Researcher: A helical glutamate on our target, a STAS/SEC14 domain-containing protein, sits ringed by the light chain of an antibody Fv.

Target: MQVGISKHIKISYRKDMQTVIIRWQQPVSFTEFKLNCLAILGMAKENEAASWLLDCRSKGEVTQQESQWLVEEFYPKALQMVAAQLCVAWLLNPRQMQRLQEGETFTALTEPHPNVHRKAFMTEQEAVDWLEHSIEEYACRPKTN

Starting Fv: VH: QVQLQESGPGLVKPSETLSLTCTVSGFSEKFYFDHWVRQAPGKGLEWLGVINIDGTPIYNTPFTSRLTISVDTSKNQFSLKLSSVTAADTAVYYCARYGKRLKQHWGQGTLVTVSS VL: EIVLTQSPDFQSVTPKEKVTITCRASQSVSNRLHWYQQKPDQSPKLLIKHASTLLSGIPSRFSGSGSGTDFTLTINSLEAEDAATYYCQQNQSLPKTFGQGTKLEIK

Predicted complex (target, then binder):
């Protein structure tokens, strides 16, 4: 298990789950958010992990700007660098879940994507169960040579 | 006891749309994936695609322009439509639901013949 | 697309003998290789997942081995009810693909 820690995030790899886990510890700027997401790519590539758990419960809101950047820039880069299929579980607090039902920002983040499979959860156990199942079904595995 | 049953016309004319429905009973897991697999007479298995409860399908590459897989959770059903069929689409069509840890439930299969 | 090639295509076997079926992948599938049994007029049944893990209820005479590109299904003492067609299936990348099948018959 590998762990990265900064004042903004804790990032680790769970080999038993083949999953990179990032936990935001506080709200971050858009610039910081982008750097945090790029750190996911580094750990994912190093550990050949196409399954990710994003614990956003202490991050504050996922903004429209962040959601747009993820879709337009980050996911294409991740698909090129890590795997043809990605499985991403979002762990959200109740307020964030409510905004998912109401807000444009969460709709763009959770909209169907042919290669980036995403789902939001309020409990870690449900997120982990979904990731285990989704790795198998969507083949969320690193590219092979 | 989990049961899956394929239903639909057993004979389809060339160029028309093959349409099948799988009805599921007795299934209780929260997360699952629904698959369609076919087998031409005397041939091997061919994976067609998968859909989850959120309704996002993934299709095998040759079928992306012709295949639609959909769900109707209110009826515990998922469906397959294959457009512009030819004799090469004659096969036994299987539906399957996968639960956790690859626990699989399969229908009996239904033969669909494409013939004038 | 990952191509799986099974060998042999067909085998006639005496009961109680050991049977070995191989599956070769066109590129590495790590351990994401599954084995299915299909009896005549029946749907496929998953026997072994992830190369070597037997599913619940599968007799211990079945075993699987291998990783990467070369995989083997073994039936250590063939029973009459094992007459079937056997398929390997990879789940490393989409699309999911099956081998062409190996038909076992009883002599």
């Amino acid at each position: 298990m590998q762990v990265g820690i900064s004042k903004h995030i804790k990032i680790s790899y769970r080999k038993d789950m083949q999953t990179v886990i990032i936990r935001w510890q506080q709200p971050v700027s858009f610039t910081e958010f982008k750097l945090n997401c790029l750190a996911i790519l580094g750990m994912a590539k190093e550990n050949e992990a196409a399954s990710w758990l994003l614990d956003c419960r202490s991050k504050g809101e996922v903004t429209q700007q962040e959601s747009q950047w993820l879709v337009e820039e980050f996911y294409p880069k991740a698909l090129q660098m890590v795997a043809a299929q990605l499985c991403v579980a979002w762990l959200l607090n109740p307020r964030q879940m409510q905004r998912l039902q109401e807000g444009e920002t969460f709709t763009a983040l959770t909209e169907p994507h042919p290669n980036v499979h995403r789902k939001a959860f309020m409990t870690e156990q449900e997120a982990v169960d979904w990731l285990e199942h989704s790795i198998e079904e969507y083949a969320c595995r690193p590219k092979t040579n | 006891q989990v049961q899956l049953q394929e239903s639909g016309p057993g004979l389809v004319k060339p160029s028309e749309t093959l349409s099948l429905t799988c009805t599921v009973s007795g299934f209780s897991e929260k997360f699952y994936f629904d698959h369609w697999v076919r087998q031409a007479p005397g041939k091997g298995l061919e994976w067609l695609g998968v859909i989850n409860i959120d309704g996002t399908p993934i299709y095998n590459t040759p079928f992306t322009s012709r295949l639609t897989i959909s769900v109707d959770t209110s009826k515990n059903q998922f469906s397959l439509k294959l457009s512009s069929v030819t004799a090469a689409d004659t096969a036994v069509y299987y539906c399957a639901r996968y639960g956790k840890r690859l626990k699989q439930h399969w229908g009996q299969g239904t033969l669909v013949t494409v013939s004038s | 697309e990952i191509v799986l090639t099974q060998s042999p295509d067909f085998q006639s076997v005496t009961p109680k003998e050991k049977v070995t079926i191989t599956c070769r992948a066109s590129q590495s599938v790590s351990n994401r290789l599954h084995w299915y049994q299909q009896k005549p007029d029946q749907s496929p049944k998953l026997l072994i997942k992830h190369a070597s893990t037997l599913l619940s209820g599968i007799p211990s005479r079945f075993s699987g081995s291998g990783s990467g590109t070369d995989f083997t299904l073994t039936i250590n003492s063939l029973e009459a009810e094992d007459a079937a067609t056997y398929y390997c299936q990879q789940n490393q990348s989409l699309p999911k693909t099956f081998g062409q099948g190996t038909k076992l018959e009883i002599k």

Modeller: That is target E136, numbering each chain sequentially rather than by antibody convention. Every structure here is computed, and the binding outcomes derive from those models, not from measurements.

Researcher: Would heavy G99P + heavy R101F + light R32L + light L94Y beat the starting design?

Modeller: Probably not; it falls far short. It removes salt bridges from heavy R101 to target E132 and light R32 to target E136, and enlarges light 94 beside target Y138. The mutant cannot be placed reliably, so its contacts are unknown.

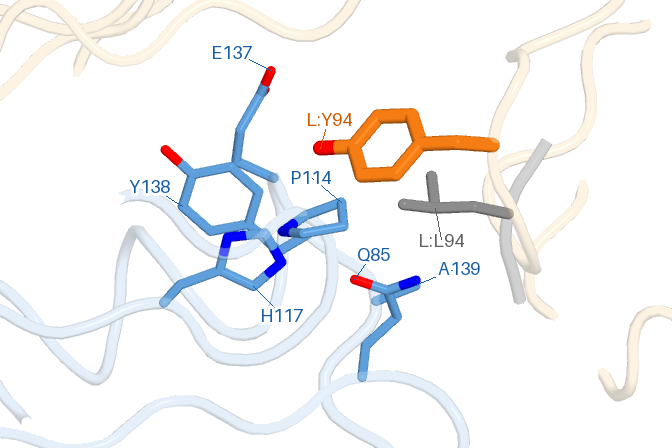
Light L94Y near target Q85 and Y138, with the old side chain gray, the new orange and the target blue. The close-ups each come from a single predicted structure, whose polar contacts are dashed; the description keeps to bonds found in a majority of the models.

Researcher: Is binding preserved with heavy F33R + heavy V50I?

Modeller: No, predicted binding drops sharply, leaving no trustworthy pose. Heavy F33 lies against target H133, S134, E137 and Y138, while heavy V50 only grazes E137. Arginine may suit that broad surface poorly, though neither mutation is isolated.

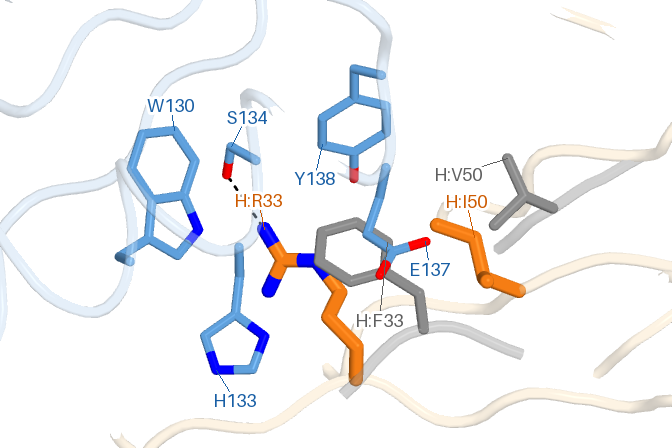
Heavy F33R + V50I near target H133, E137 and Y138.

Researcher: Is heavy R101G + light S93R a gain or a loss?

Modeller: Seemingly neither. The salt bridge to target E132 goes, while light 93, previously brushing target A139, hydrogen-bonds to T144. These changes may cancel.

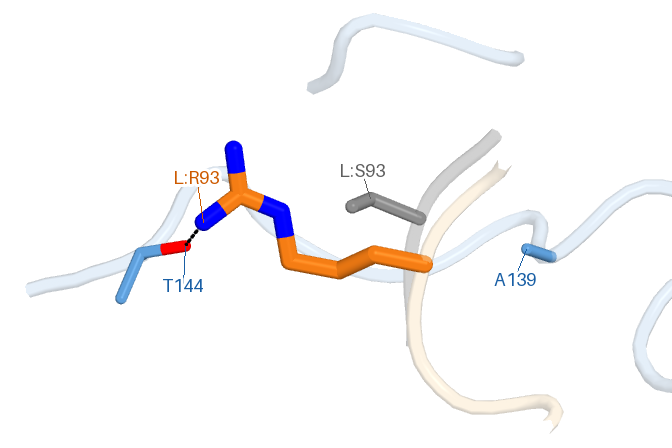
Light S93R near target A139 and T144.

Researcher: Would heavy T56R + heavy G99Q bind better than the start?

Modeller: Yes, by prediction, and it becomes the working design. Where threonine skims target H113, the longer arginine hydrogen-bonds to target L109's backbone, despite positive R118 nearby. Heavy 99 still only grazes target H133, but heavy K100 now rests against it.

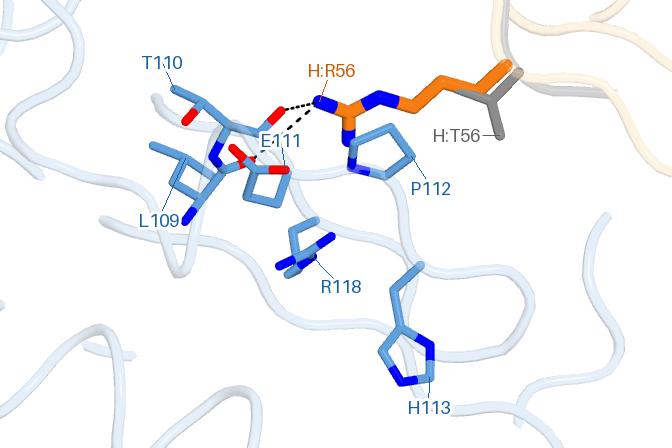
Heavy T56R near target L109, H113 and R118.

Researcher: Does binding survive light S93R + light K96F?

Modeller: It is essentially preserved in the model. Light R93 gains a hydrogen bond to target P142's backbone, while light 96 trades its salt bridge and hydrogen bond with target E137 for packing. The working design stays.

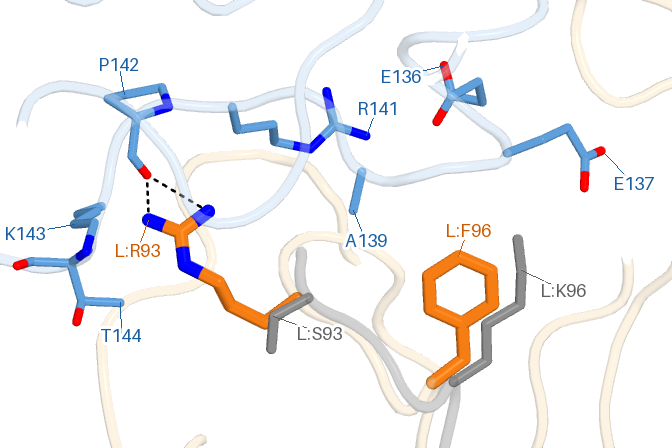
Light S93R + K96F near target E137 and P142.

Researcher: Gain or loss for heavy R56T + heavy Q99G + heavy K100H + light L94N?

Modeller: Seemingly a loss. The bond to target L109 disappears, and histidine replaces the salt bridge to target D129 with hydrogen bonds and packing. Light 94 leaves target Q85 and Y138 for E137's backbone. The new contacts apparently cannot compensate.

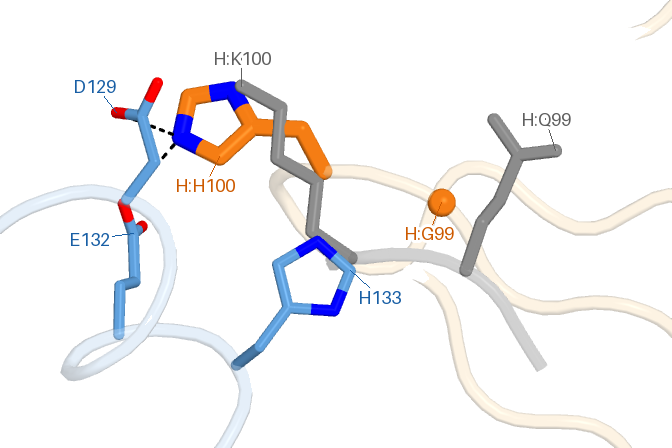
Heavy K100H + Q99G near target D129, E132 and H133.

Researcher: If built, would heavy F31S + light N91F beat the working design?

Modeller: Probably not; it should fall far short. Serine gives up aromatic packing against target F121 and W130. Light F91 touches target E136 but loses asparagine's hydrogen bonds to it and R141. Either change could be costly.

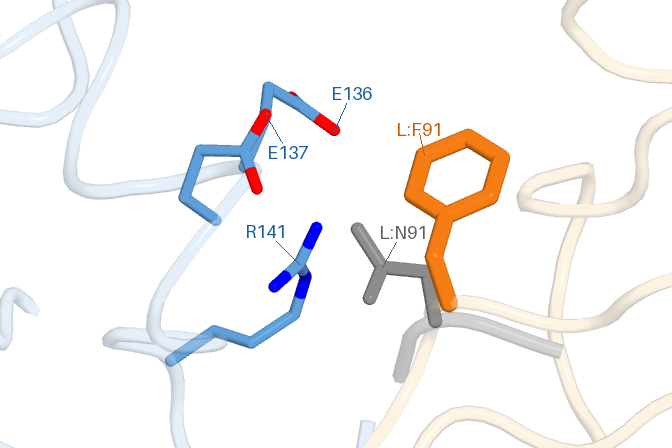
Light N91F near target E136 and R141.

Researcher: Is binding preserved with light Q92N + light S93R?

Modeller: Preserved and improved, as modelled, so both carry forward. Light 92 shifts from target P142 and T144 to hydrogen-bond with R141, and light R93 takes over P142's backbone. Earlier mutants containing S93R come out even, so the pairing or the shorter amide may matter.

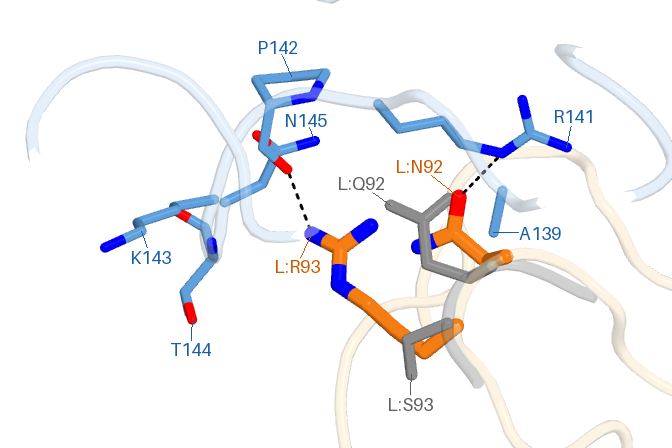
Light Q92N + S93R near target R141 and P142.

Researcher: How do you judge heavy R56E + heavy K100G + light N92H + light L94P?

Modeller: A large predicted loss. Glycine forfeits the salt bridge to target D129 and packing against H133. Light 92 leaves target R141 for N145, and light 94 leaves target Q85 and Y138 for A139. Heavy 56 makes little contact before or after.

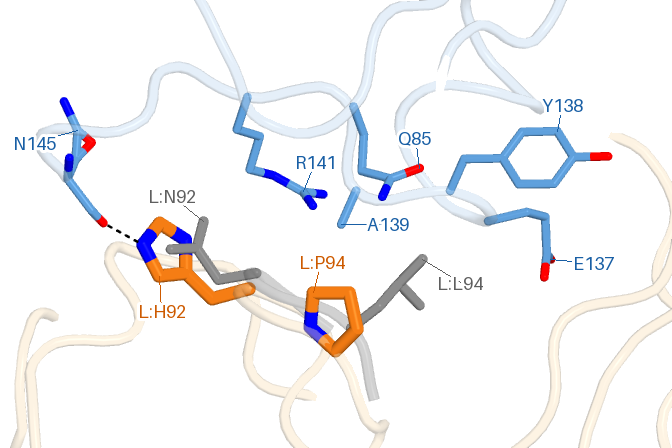
Light N92H + L94P near target Y138, A139, R141 and N145.

Researcher: Would heavy R56I + heavy Y98K + heavy R101Y + light R32I outperform the working design?

Modeller: Probably not, and by a wide margin. Heavy I56 gains packing against target P112, but the salt bridges to target E132 and E136 vanish, and heavy 98 hardly reaches target E137. This acidic helix plausibly prefers charged partners at those bridging positions.

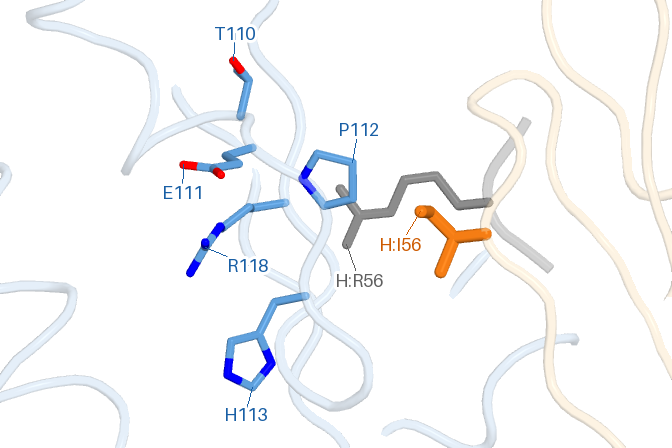
Heavy R56I near target P112 and R118.

Researcher: Does binding hold with heavy R56T + light N92Q?

Modeller: No, it is predicted to weaken. Light 92 still bonds to target R141, but through its own backbone, and heavy 56 only skims the target either way. These contacts explain little.

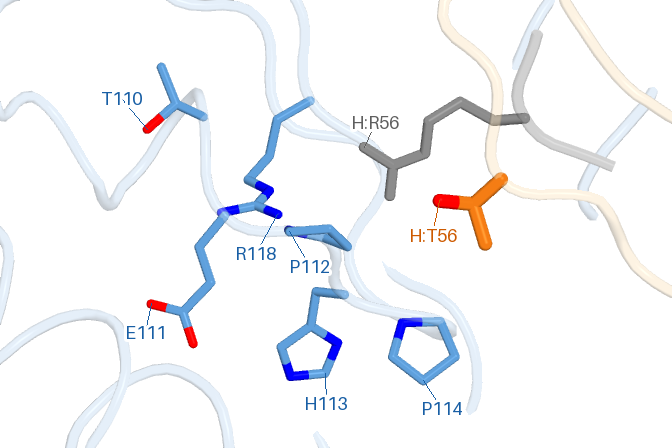
Heavy R56T near target P112, P114 and R118.

Researcher: Is heavy Q99T + heavy L102R a gain or a loss?

Modeller: Apparently a loss. Heavy 99 stays marginal, while heavy 102 exchanges packing against target E136 for a salt bridge. Light R32 already pairs with that glutamate, so another charge may be worth less than leucine's fit.

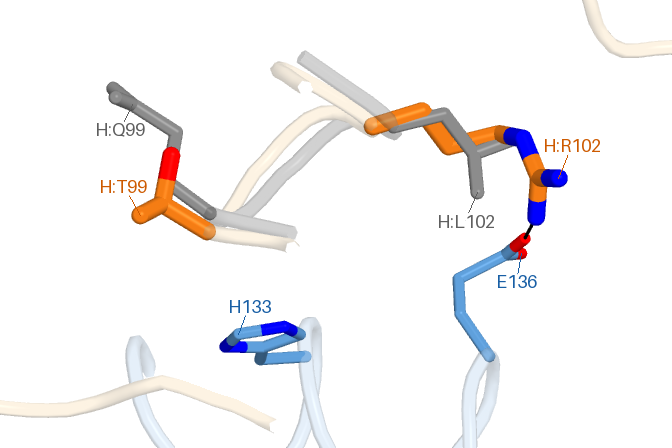
Heavy L102R + Q99T near target H133 and E136.

Researcher: Would heavy Y32R + heavy Y98D come out ahead?

Modeller: Probably not; it should fall short. Heavy 32 remains peripheral. Heavy D98 keeps contact with target E137 and bonds through its backbone to target H133, but puts negative charge beside the glutamate, which likely repels it.

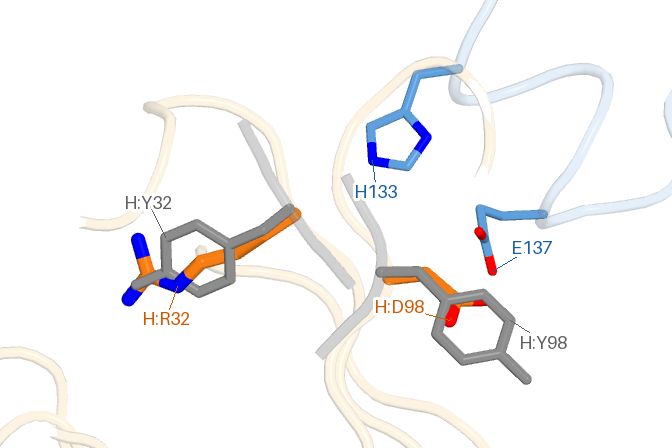
Heavy Y98D + Y32R near target H133 and E137.

Researcher: Is binding retained with heavy Y32F + heavy D54N + heavy R56G + light L94I?

Modeller: No, computed binding falls steeply. The salt bridge from heavy 54 to target K119 becomes a hydrogen bond, and light 94 swaps target Q85 for A139. Heavy N52 also loses its bond to target Y138. Heavy 32 and 56 remain marginal, and no single cause is isolated.

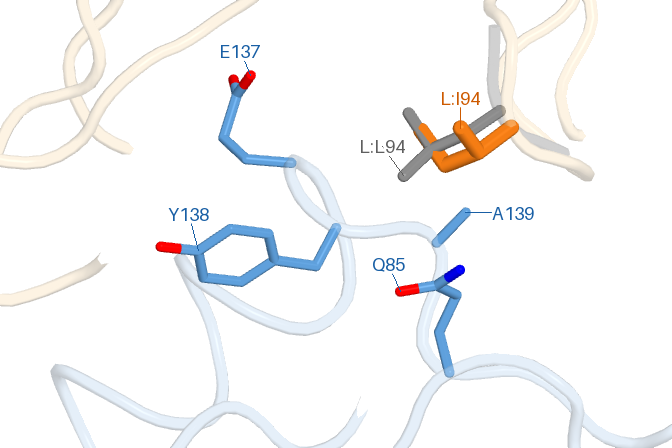
Light L94I near target Q85, Y138 and A139.

Researcher: Gain or loss for heavy F31Q + heavy N52D + light L94R + light K96F?

Modeller: Seemingly a gain, and all four join the working design. Light R94 leaves target Y138, keeps Q85, and hydrogen-bonds to N115, H117 and P114's backbone. Light F96 replaces a salt bridge with packing against target E137 and A139, while heavy D52 retains the bond to target Y138. Together these may outweigh heavy 31's lost packing against target K119, F121 and W130.

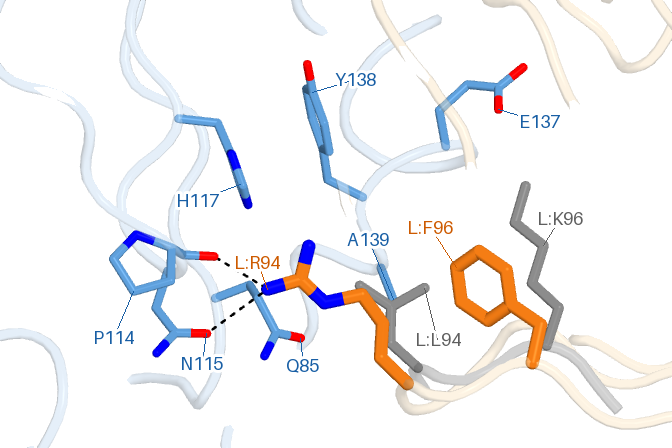
Light L94R + K96F near target Q85, N115, H117 and E137.

Researcher: Would heavy F33V + heavy Q99N beat that design?

Modeller: Probably not; it falls far short, with no dependable pose. Valine likely cannot cover target H133, E137 and Y138 as the ring does. Whether heavy 99 keeps its backbone bond to target H133 is unknown.

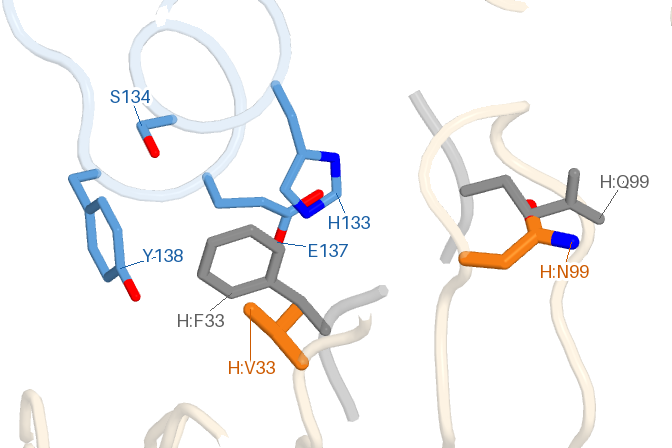
Heavy F33V + Q99N near target H133, E137 and Y138.

Researcher: Which design is best overall?

Modeller: The one carrying heavy F31Q + N52D + T56R + G99Q and light Q92N + S93R + L94R + K96F. It has a confidently modelled interface and far better predicted binding than the start.

Final Fv: VH: QVQLQESGPGLVKPSETLSLTCTVSGFSEKQYFDHWVRQAPGKGLEWLGVIDIDGRPIYNTPFTSRLTISVDTSKNQFSLKLSSVTAADTAVYYCARYQKRLKQHWGQGTLVTVSS VL: EIVLTQSPDFQSVTPKEKVTITCRASQSVSNRLHWYQQKPDQSPKLLIKHASTLLSGIPSRFSGSGSGTDFTLTINSLEAEDAATYYCQQNNRRPFTFGQGTKLEIK

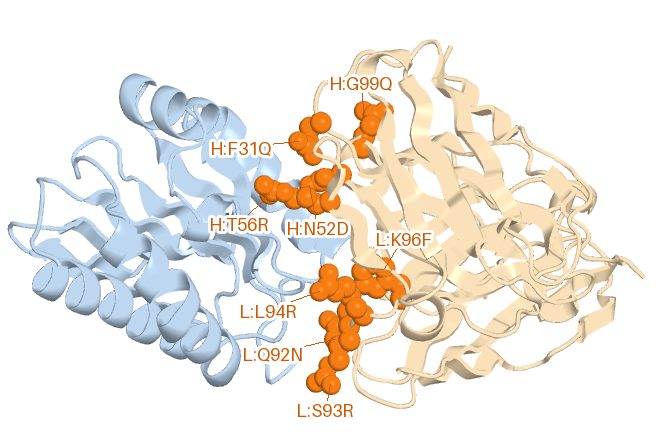
The final complex, with the target pale blue, the binder pale orange and side chains differing from the start as orange spheres.

Researcher: What does this target want from a binder?

Modeller: The predictions favor aromatic heavy F33 and Y98 around target E137, with heavy L102 packing against target E136 and light R32 and N91 supplying its polar partners. They favor opposite charges, heavy D54 with target K119 and heavy K100 with target D129. At the edges, they favor hydrogen-bond donors: heavy R56, light N92 and light R94.

Since the mutations come in groups, each preference is an inference. On that basis, avoid removing the ring at heavy 33, placing an acid at heavy 98, charging heavy 102, or making target E136's polar partners hydrophobic.